# Fitting a nanobody to the helices and strand of YafO

The patch of YafO that this nanobody covers has two adjoining parts. Near the target's N-terminus, a strand offers its backbone for hydrogen bonding and runs into a short helix. Beside it lies the C-terminal helix, which mixes acidic and hydrophobic side chains. YafO is an mRNA interferase from Gammaproteobacteria.

Target sequence: MEVKVFTSSLIRDTMPDSELANLVSEFREYKKSGNAPLLFGRDASYNRPDAVLKADMHHIHLRGNEKWTLKIVQFRRLSNLHLIYCRGFMNPNAYLLIAVIDRAHERARNINFMLDMAEIAENFRSKV

Starting nanobody: EVQLVESGGGVVQPGGSLRLSCAASGFPFSSYIMSWVRQAPGKGPEWVSSILGRQGTTLYADSVKGRFTISRDNSKNTLYLQMNSLRPEDTALYYCAKETFSTTPGSDYSSQGTLVTVSS

Computed backbone of the complex, before any changes:
């Protein structure tokens, strides 16, 4: 099963190239195998507002400075550092990594920020 | 075809100001993230600022926060960078970039840019 991972200009501009390359590699293997690496915690959709839900927006909690281990089930691995991503519309094996955000719970309450993220996702999904 | 044309660069003394423009065509400008990136002599590209879609969220590199302001005029398909309190370390080739989606690093569009020189 081939998993294609795209990156947005936003994530490429705001993240060092080596860290992004590692993140892409970890994400690709995670979606291919279903096995979460140590870096990845909870993986969940955004459910509000409707524009964000319709854009297939998801987030993965990233370990960052957290001390969780592989003994903790993925769903219970929580952090305030999130990778925002979505899937392709026409190609369900394609993914777009949109951004890594700190203070993620606070930022998720900012409707304009979330609508901007959703617009990025919809631009991708209109083509992929 | 996507075209991005920068203007507004020049030579300015430290503490001075410049306003850069980027004229865009060939894509639905208002729907895309636009960014300013700069490249100083002997260094790699450095992201400066981005302005997101129609909601207009702005982001800045720490090195320029409080001094630079990114803006866009969607009716003119034009991106701006207002640069105030300029320092010698702001000397660089400045160019704008349109949002892209890539499976490989560094496959963004590039343009010729506009040169900013800050010196006494």
């Amino acid at each position: 099963m081939e998993v294609k991972v795209f990156t947005s200009s936003l994530i490429r501009d705001t993240m060092p190239d080596s860290e992004l390359a590692n993140l892409v590699s970890e994400f690709r293997e995670y979606k291919k195998s279903g096995n979460a690496p140590l870096l990845f915690g909870r993986d969940a959709s955004y459910n509000r507002p409707d524009a964000v839900l319709k854009a297939d927006m998801h987030h993965i909690h990233l370990r960052g400075n957290e001390k969780w281990t592989l003994k903790i089930v993925q769903f219970r691995r929580l952090s305030n550092l999130h990778l925002i991503y979505c899937r392709g519309f026409m190609n369900p094996n394609a993914y777009l990594l949109i951004a890594v955000i700190d203070r993620a719970h606070e930022r998720a309450r900012n409707i304009n920020f979330m609508l901007d993220m959703a617009e990025i996702a919809e631009n991708f999904r209109s083509k992929v | 075809e996507v075209q991005l044309v920068e203007s507004g660069g020049g030579v300015v003394q430290p503490g001075g100001s410049l306003r850069l423009s980027c004229a865009a065509s060939g894509f639905p400008f208002s729907s895309y993230i636009m960014s300013w990136v700069r490249q100083a002599p002997g260094k790699g590209p450095e992201w400066v600022s981005s302005i997101l879609g129609r909601q207009g969220t702005t982001l800045y590199a720490d090195s320029v926060k409080g001094r630079f302001t990114i803006s866009r005029d969607n009716s003119k398909n034009t991106l701006y960078l207002q640069m105030n309190s300029l320092r010698p370390e702001d000397t660089a080739l400045y160019y704008c970039a349109k949002e892209t989606f890539s499976t490989t690093p560094g496959s963004d569009y590039s343009s010729q840019g506009t040169l900013v020189t800050v010196s006494s």

All the structures and binding outcomes here come from computation, and none has been measured. Each mutant is compared with the parent sequence, meaning the best design up to that point. Residues are numbered sequentially along each chain, without an antibody numbering scheme.

The nanobody's binding loops divide the surface between them. CDR1 and CDR2 meet the C-terminal helix, while CDR3 follows the strand and reaches across toward that helix.

## CDR2 beside the target's D116

The first mutant, T57→H, underperforms the parent sequence in silico. In CDR2, T57 hydrogen-bonds to the target's D116 through both its backbone and its hydroxyl. Histidine keeps the backbone bond and rests against the target's N112 and F113, but gives up the side-chain bond. The added packing seems a poor trade for a small hydroxyl well placed beside a carboxylate, and T57 stays.

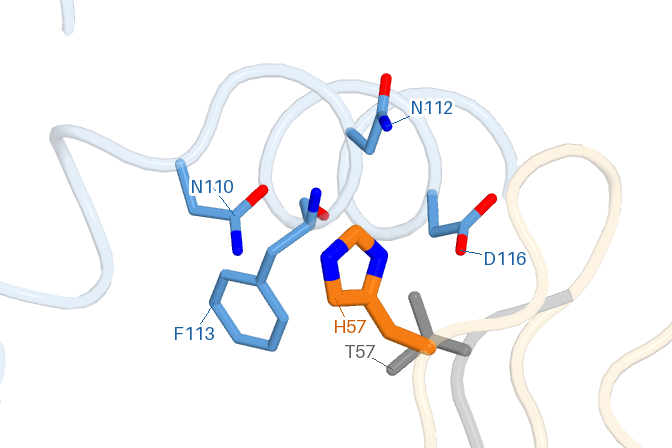
T57→H, with the old side chain in gray, the new one in orange, and target residues N110, N112, F113 and D116 in blue. Throughout, dashed lines are the polar contacts of just the one model drawn; the text follows the consensus of the predictions, so the two can differ.

## CDR1 and CDR3 near the end of the C-terminal helix

Combining S31→Y with F101→M gives a mutant that underperforms by a wide margin in silico. In the parent sequence, the backbone of S31 hydrogen-bonds to the target's N123, and F101 of CDR3 sits in a largely hydrophobic pocket formed by the target's S8, L96, I120, N123 and F124. The mutant cannot be placed reliably on YafO, so there are no new contacts to read. A flexible methionine may be a poor substitute for a flat ring, but either edit could be responsible. Neither is kept.

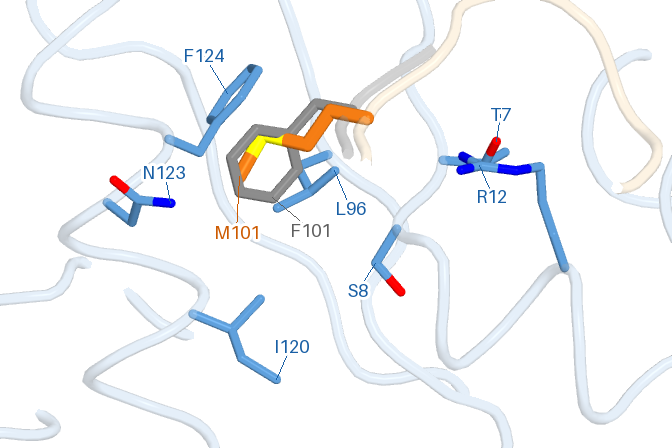
F101→M, shown with target residues including S8, L96, I120, N123 and F124.

A different pair at the same positions, S31→D and F101→H, also heavily underperforms the parent sequence in silico. Again the modelled complex is too uncertain to interpret. Aspartate brings negative charge toward an acidic helix, and histidine offers a polar ring to a greasy pocket. Both are plausible costs that this mutant cannot separate, and the pair is dropped.

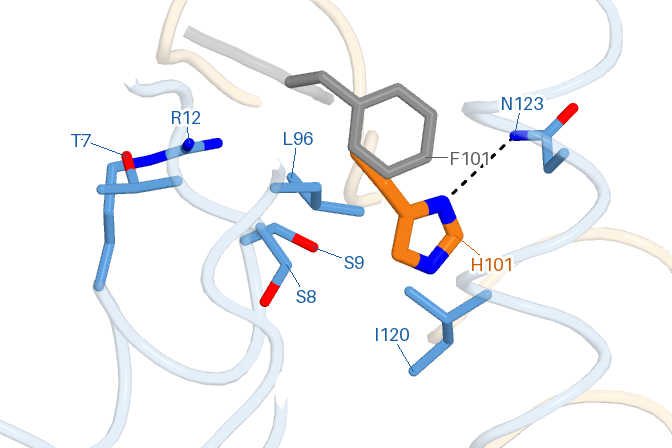
F101→H, with target residues including S8, L96, I120 and N123.

With Y32→I, the nanobody outperforms the parent sequence in silico. The tyrosine in CDR1 hydrogen-bonds to the target's K127, whereas isoleucine only grazes the target's N123. The gains appear in CDR2, where the backbones of R54 and G56 form new hydrogen bonds to the target's D116. Removing the large ring may let the neighbouring loop settle more closely on the helix. I32 becomes part of the parent sequence.

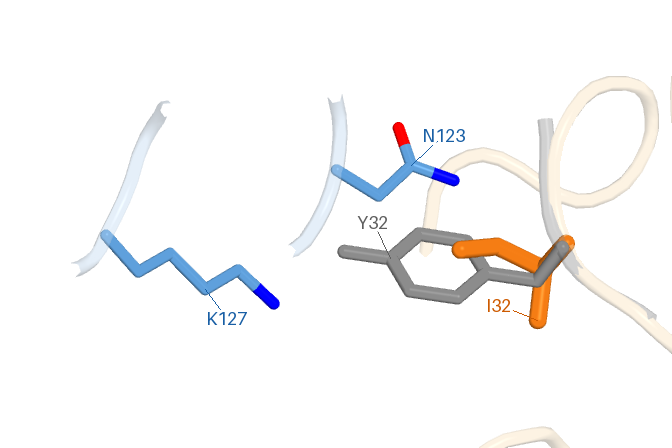
Y32→I beside the target's N123 and K127.

In CDR3, T103→P performs about level with the parent sequence in silico. Both threonine and proline lie against the target's F6. Nearby, the binder's S102 gains contact with the target's R12 but loses a backbone hydrogen bond to T7, and the binder's F101 slips away from the target's S8 and I120. Proline appears to be tolerated despite this rearrangement, but it brings no advantage, so T103 remains.

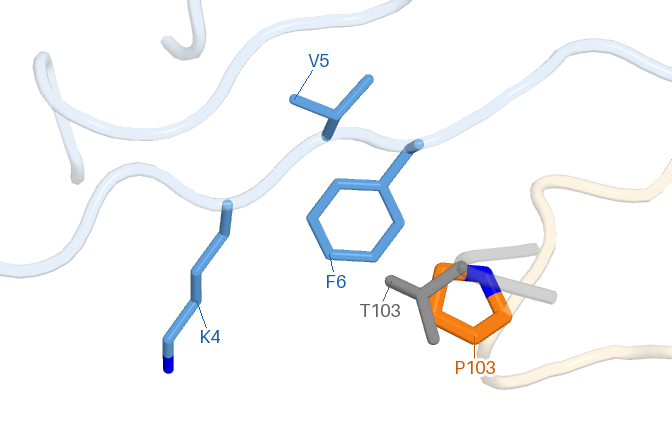
T103→P next to K4, V5 and F6 of the target.

The single edit S31→L underperforms in silico. The backbone hydrogen bond from S31 to the target's N123 disappears, and leucine makes only glancing contact with the target's E119. The binder's E99 picks up a bond to N123, apparently without making up the loss. The larger side chain seems to disturb a useful backbone contact while finding little to bury itself against. Serine is retained.

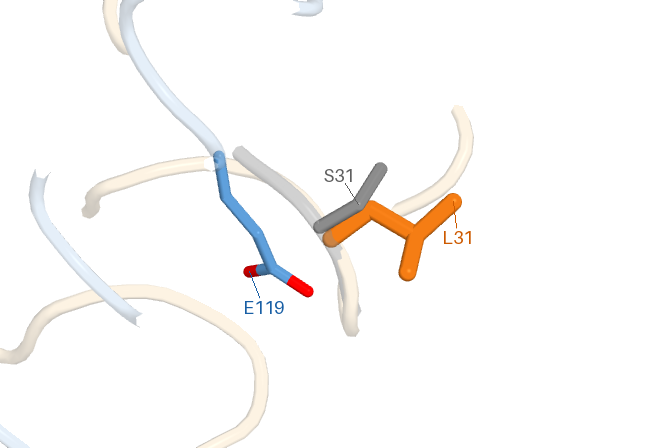
S31→L and the target's E119.

## The hydrophobic pocket and the strand

F101→Y, which adds a hydroxyl, greatly underperforms the parent sequence in silico. Tyrosine still touches the target's L96 and F124, but no longer holds S8, I120 or N123. Burying a hydroxyl takes extra room and a hydrogen-bond partner, and this pocket probably cannot supply them without displacing the ring. The parent sequence keeps phenylalanine.

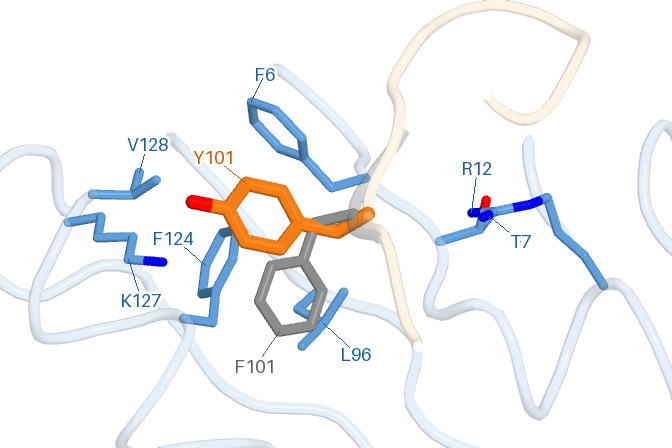
F101→Y among target residues including F6, L96, F124 and K127.

Next door, S102→D underperforms in silico as well. S102 pairs its backbone with that of the target's T7, as adjacent strands do in a sheet. With aspartate, the pairing is gone and the residue merely brushes the target's F6, T7 and R12, forming no salt bridge with the arginine. Aspartate is generally a poor strand former, which may explain the loss. The edit is set aside.

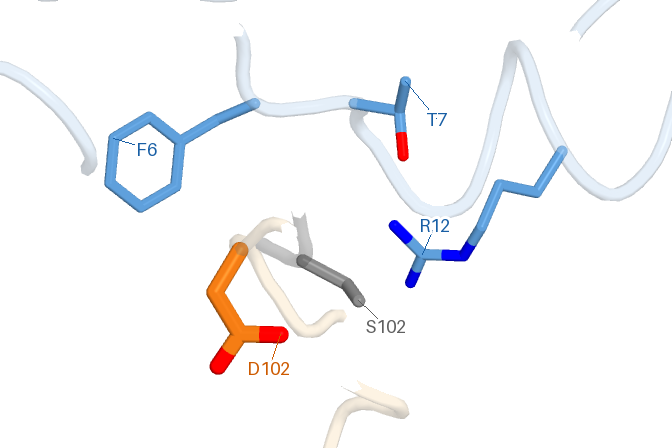
S102→D with the target's F6, T7 and R12.

## CDR2 against the middle of the helix

The Q55→T mutant underperforms the parent sequence by a long way in silico. Glutamine stretches across the target's N112, L115 and D116, and its backbone hydrogen-bonds to D116. Threonine bonds to D116 through its side chain instead and no longer reaches L115. The binder's R54, G56 and T57 all lose their backbone bonds to D116 too, although its S35 gains a bond to the target's D13. A short, branched side chain likely reshapes the turn that cradles the aspartate, and Q55 stays.

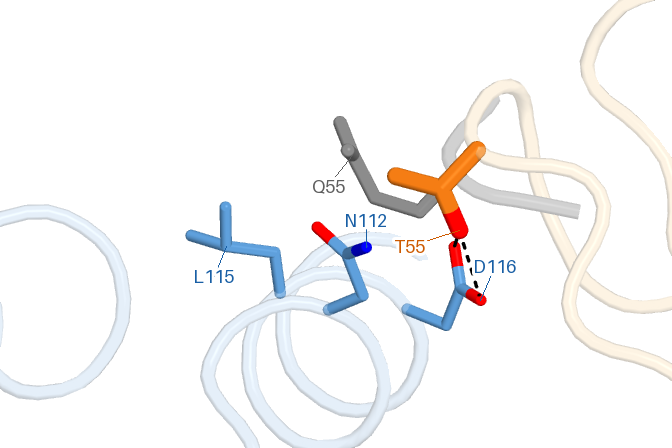
Q55→T facing N112, L115 and D116 of the target.

## CDR3 and the short N-terminal helix

Made together, F101→I and S107→R underperform the parent sequence in silico. Isoleucine keeps the target's L96 and F124 and adds F6, but lets go of S8, I120 and N123. Where S107 hardly reaches the target's D13, arginine lies against it, forms a salt bridge and hydrogen-bonds to its backbone. The binder's S31 also loses its bond to N123. The arginine might partly offset a poorly filled pocket, though no mutant tests it alone. Both edits are discarded.

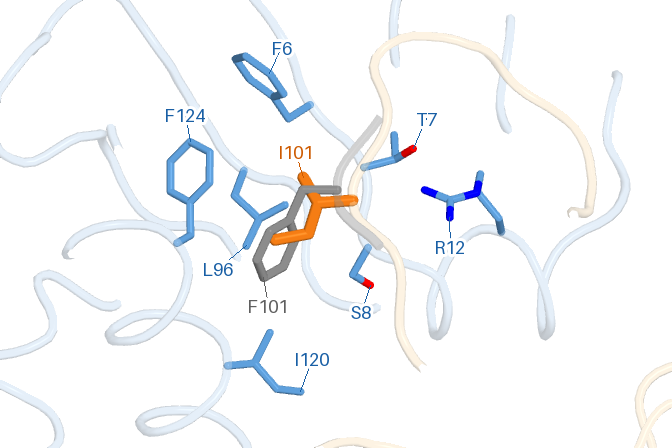
F101→I, with target residues including F6, S8, L96, I120 and F124.

The mutant carrying P105→T and G106→K outperforms the parent sequence in silico. P105 has no lasting contact with YafO, and G106 only skims the target's R12 and D17. Neither new residue holds a steady contact in this mutant, but the binder's E99 gains hydrogen bonds to the backbone and side chain of the target's S9. Proline and glycine both strongly influence backbone shape, so replacing them may reposition CDR3. The credit belongs to the pair, and both are carried forward.

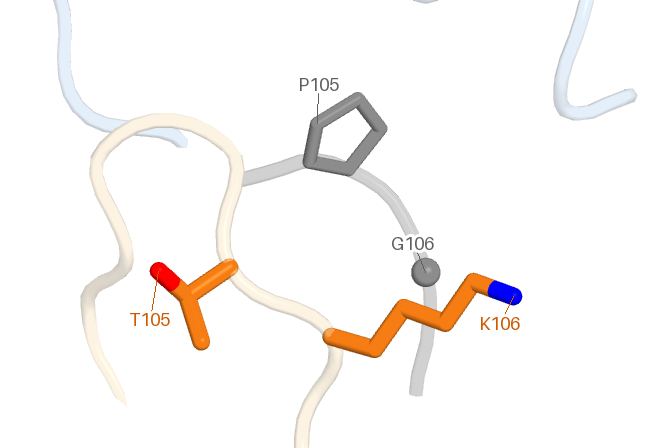
P105→T and G106→K, with the old binder laid onto the new pose and no target residue close enough to draw.

Against this updated parent sequence, S102→Y underperforms severely in silico. Tyrosine preserves the backbone pairing with the target's T7 and leans on R12, but the additional backbone hydrogen bond to T7 is lost. So are the bonds between the binder's E99 and the target's S9. The bulky ring may push the loop out of position even while the strand pairing survives. S102 is kept.

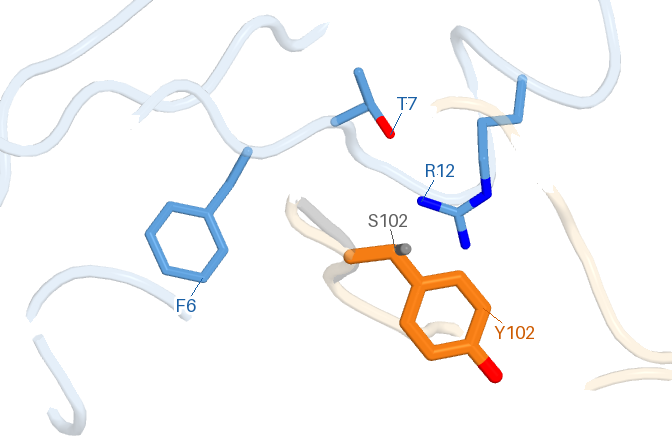
S102→Y alongside the target's F6, T7 and R12.

## Along the helix from the target's E119 to F124

G53→K, in CDR2, strongly underperforms the parent sequence in silico. Glycine makes only faint contact with the target's D116 and E119, while lysine lies along E119 and forms a salt bridge with it. The binder's R54, however, loses its packing and backbone bond to E119, shifting to the target's L115 and a salt bridge with D116. The bond from the binder's S31 to the target's N123 goes too. Complementary charges apparently cannot repay the disruption of a turn that may need glycine's size or flexibility, so G53 remains.

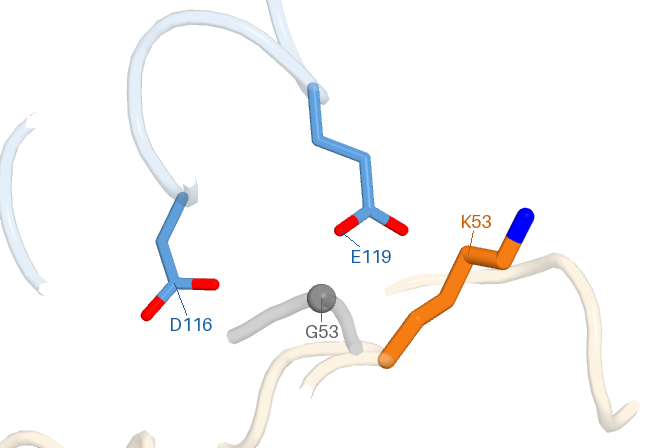
G53→K with D116 and E119 of the target.

When F101→L is paired with Y109→R, the mutant sharply underperforms in silico. Of the target residues that phenylalanine touches, leucine keeps L96 and F124 but loses S8, I120 and N123. The binder's Y109 only just reaches the target's D13, and arginine finds no lasting partner. Elsewhere, the binder's K106 comes to rest on the target's D17, while its S31 and E99 lose their hydrogen bonds to the target's N123 and S9, respectively. Leucine may fill the pocket less completely than a flat ring does, but the effects of the two edits cannot be separated. Neither enters the parent sequence.

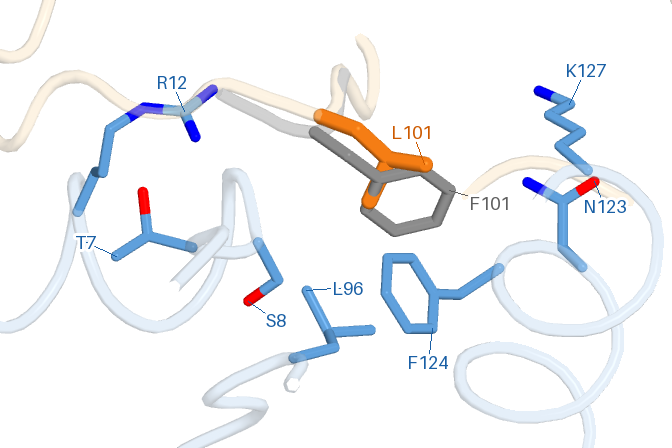
F101→L, with target residues including S8, L96, N123 and F124.

In CDR1, I33→A yields a mutant that outperforms the parent sequence in silico. Isoleucine rests on the target's I120, whereas alanine has no persistent contact with YafO. That local change does not explain the gain, though a smaller side chain might leave the surrounding loops more room to settle. A33 is adopted.

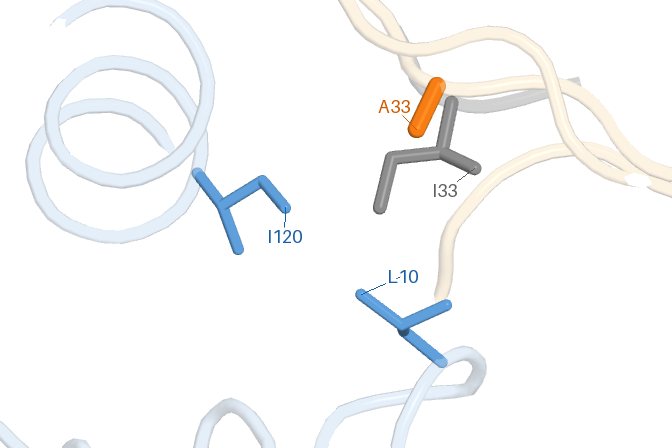
I33→A near the target's L10 and I120.

## The interface as a whole

The best design of the series carries Y32→I, I33→A, P105→T and G106→K. It far outperforms the starting nanobody in silico, and its interface is predicted with confidence.

Final nanobody: EVQLVESGGGVVQPGGSLRLSCAASGFPFSSIAMSWVRQAPGKGPEWVSSILGRQGTTLYADSVKGRFTISRDNSKNTLYLQMNSLRPEDTALYYCAKETFSTTTKSDYSSQGTLVTVSS

In this complex, the binder's T105 lies against the target's L20, A21 and V24, and its R54 forms a salt bridge with the target's E119. The other edited positions, 32, 33 and 106, are not among the main contacts, which suggests that much of the predicted benefit is indirect.

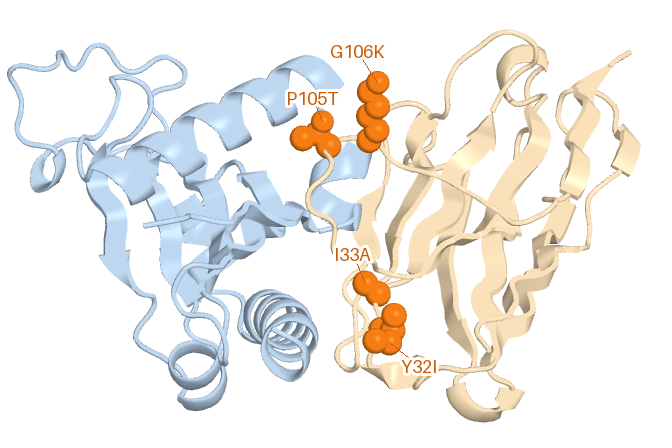
The whole final complex, with YafO in pale blue, the nanobody in pale orange, and the side chains that differ from the start as orange spheres.

## What YafO asks of a binder

The predictions favor phenylalanine at binder position 101, filling the pocket around the target's L96, I120 and F124. Tyrosine is strongly disfavored there. Methionine, histidine, isoleucine and leucine appear only in underperforming mutants, although each comes with a second edit.

The predictions also favor a CDR2 turn that presents its backbone to the target's D116, with glycine at 53, a long glutamine at 55 and a threonine hydroxyl at 57. Along the strand, the binder's T100 and S102 pair with the backbones of the target's S9 and T7, and small, neutral serine at 102 is preferred to aspartate or tyrosine. Position 103 accepts threonine or proline.

Around these anchors, the predictions favor serine at 31, isoleucine over tyrosine at 32, alanine over isoleucine at 33, and threonine with lysine at 105 and 106. They argue against adding bulk or charge at the expense of the backbone hydrogen bonds or the filled pocket, even when the new side chain makes a salt bridge.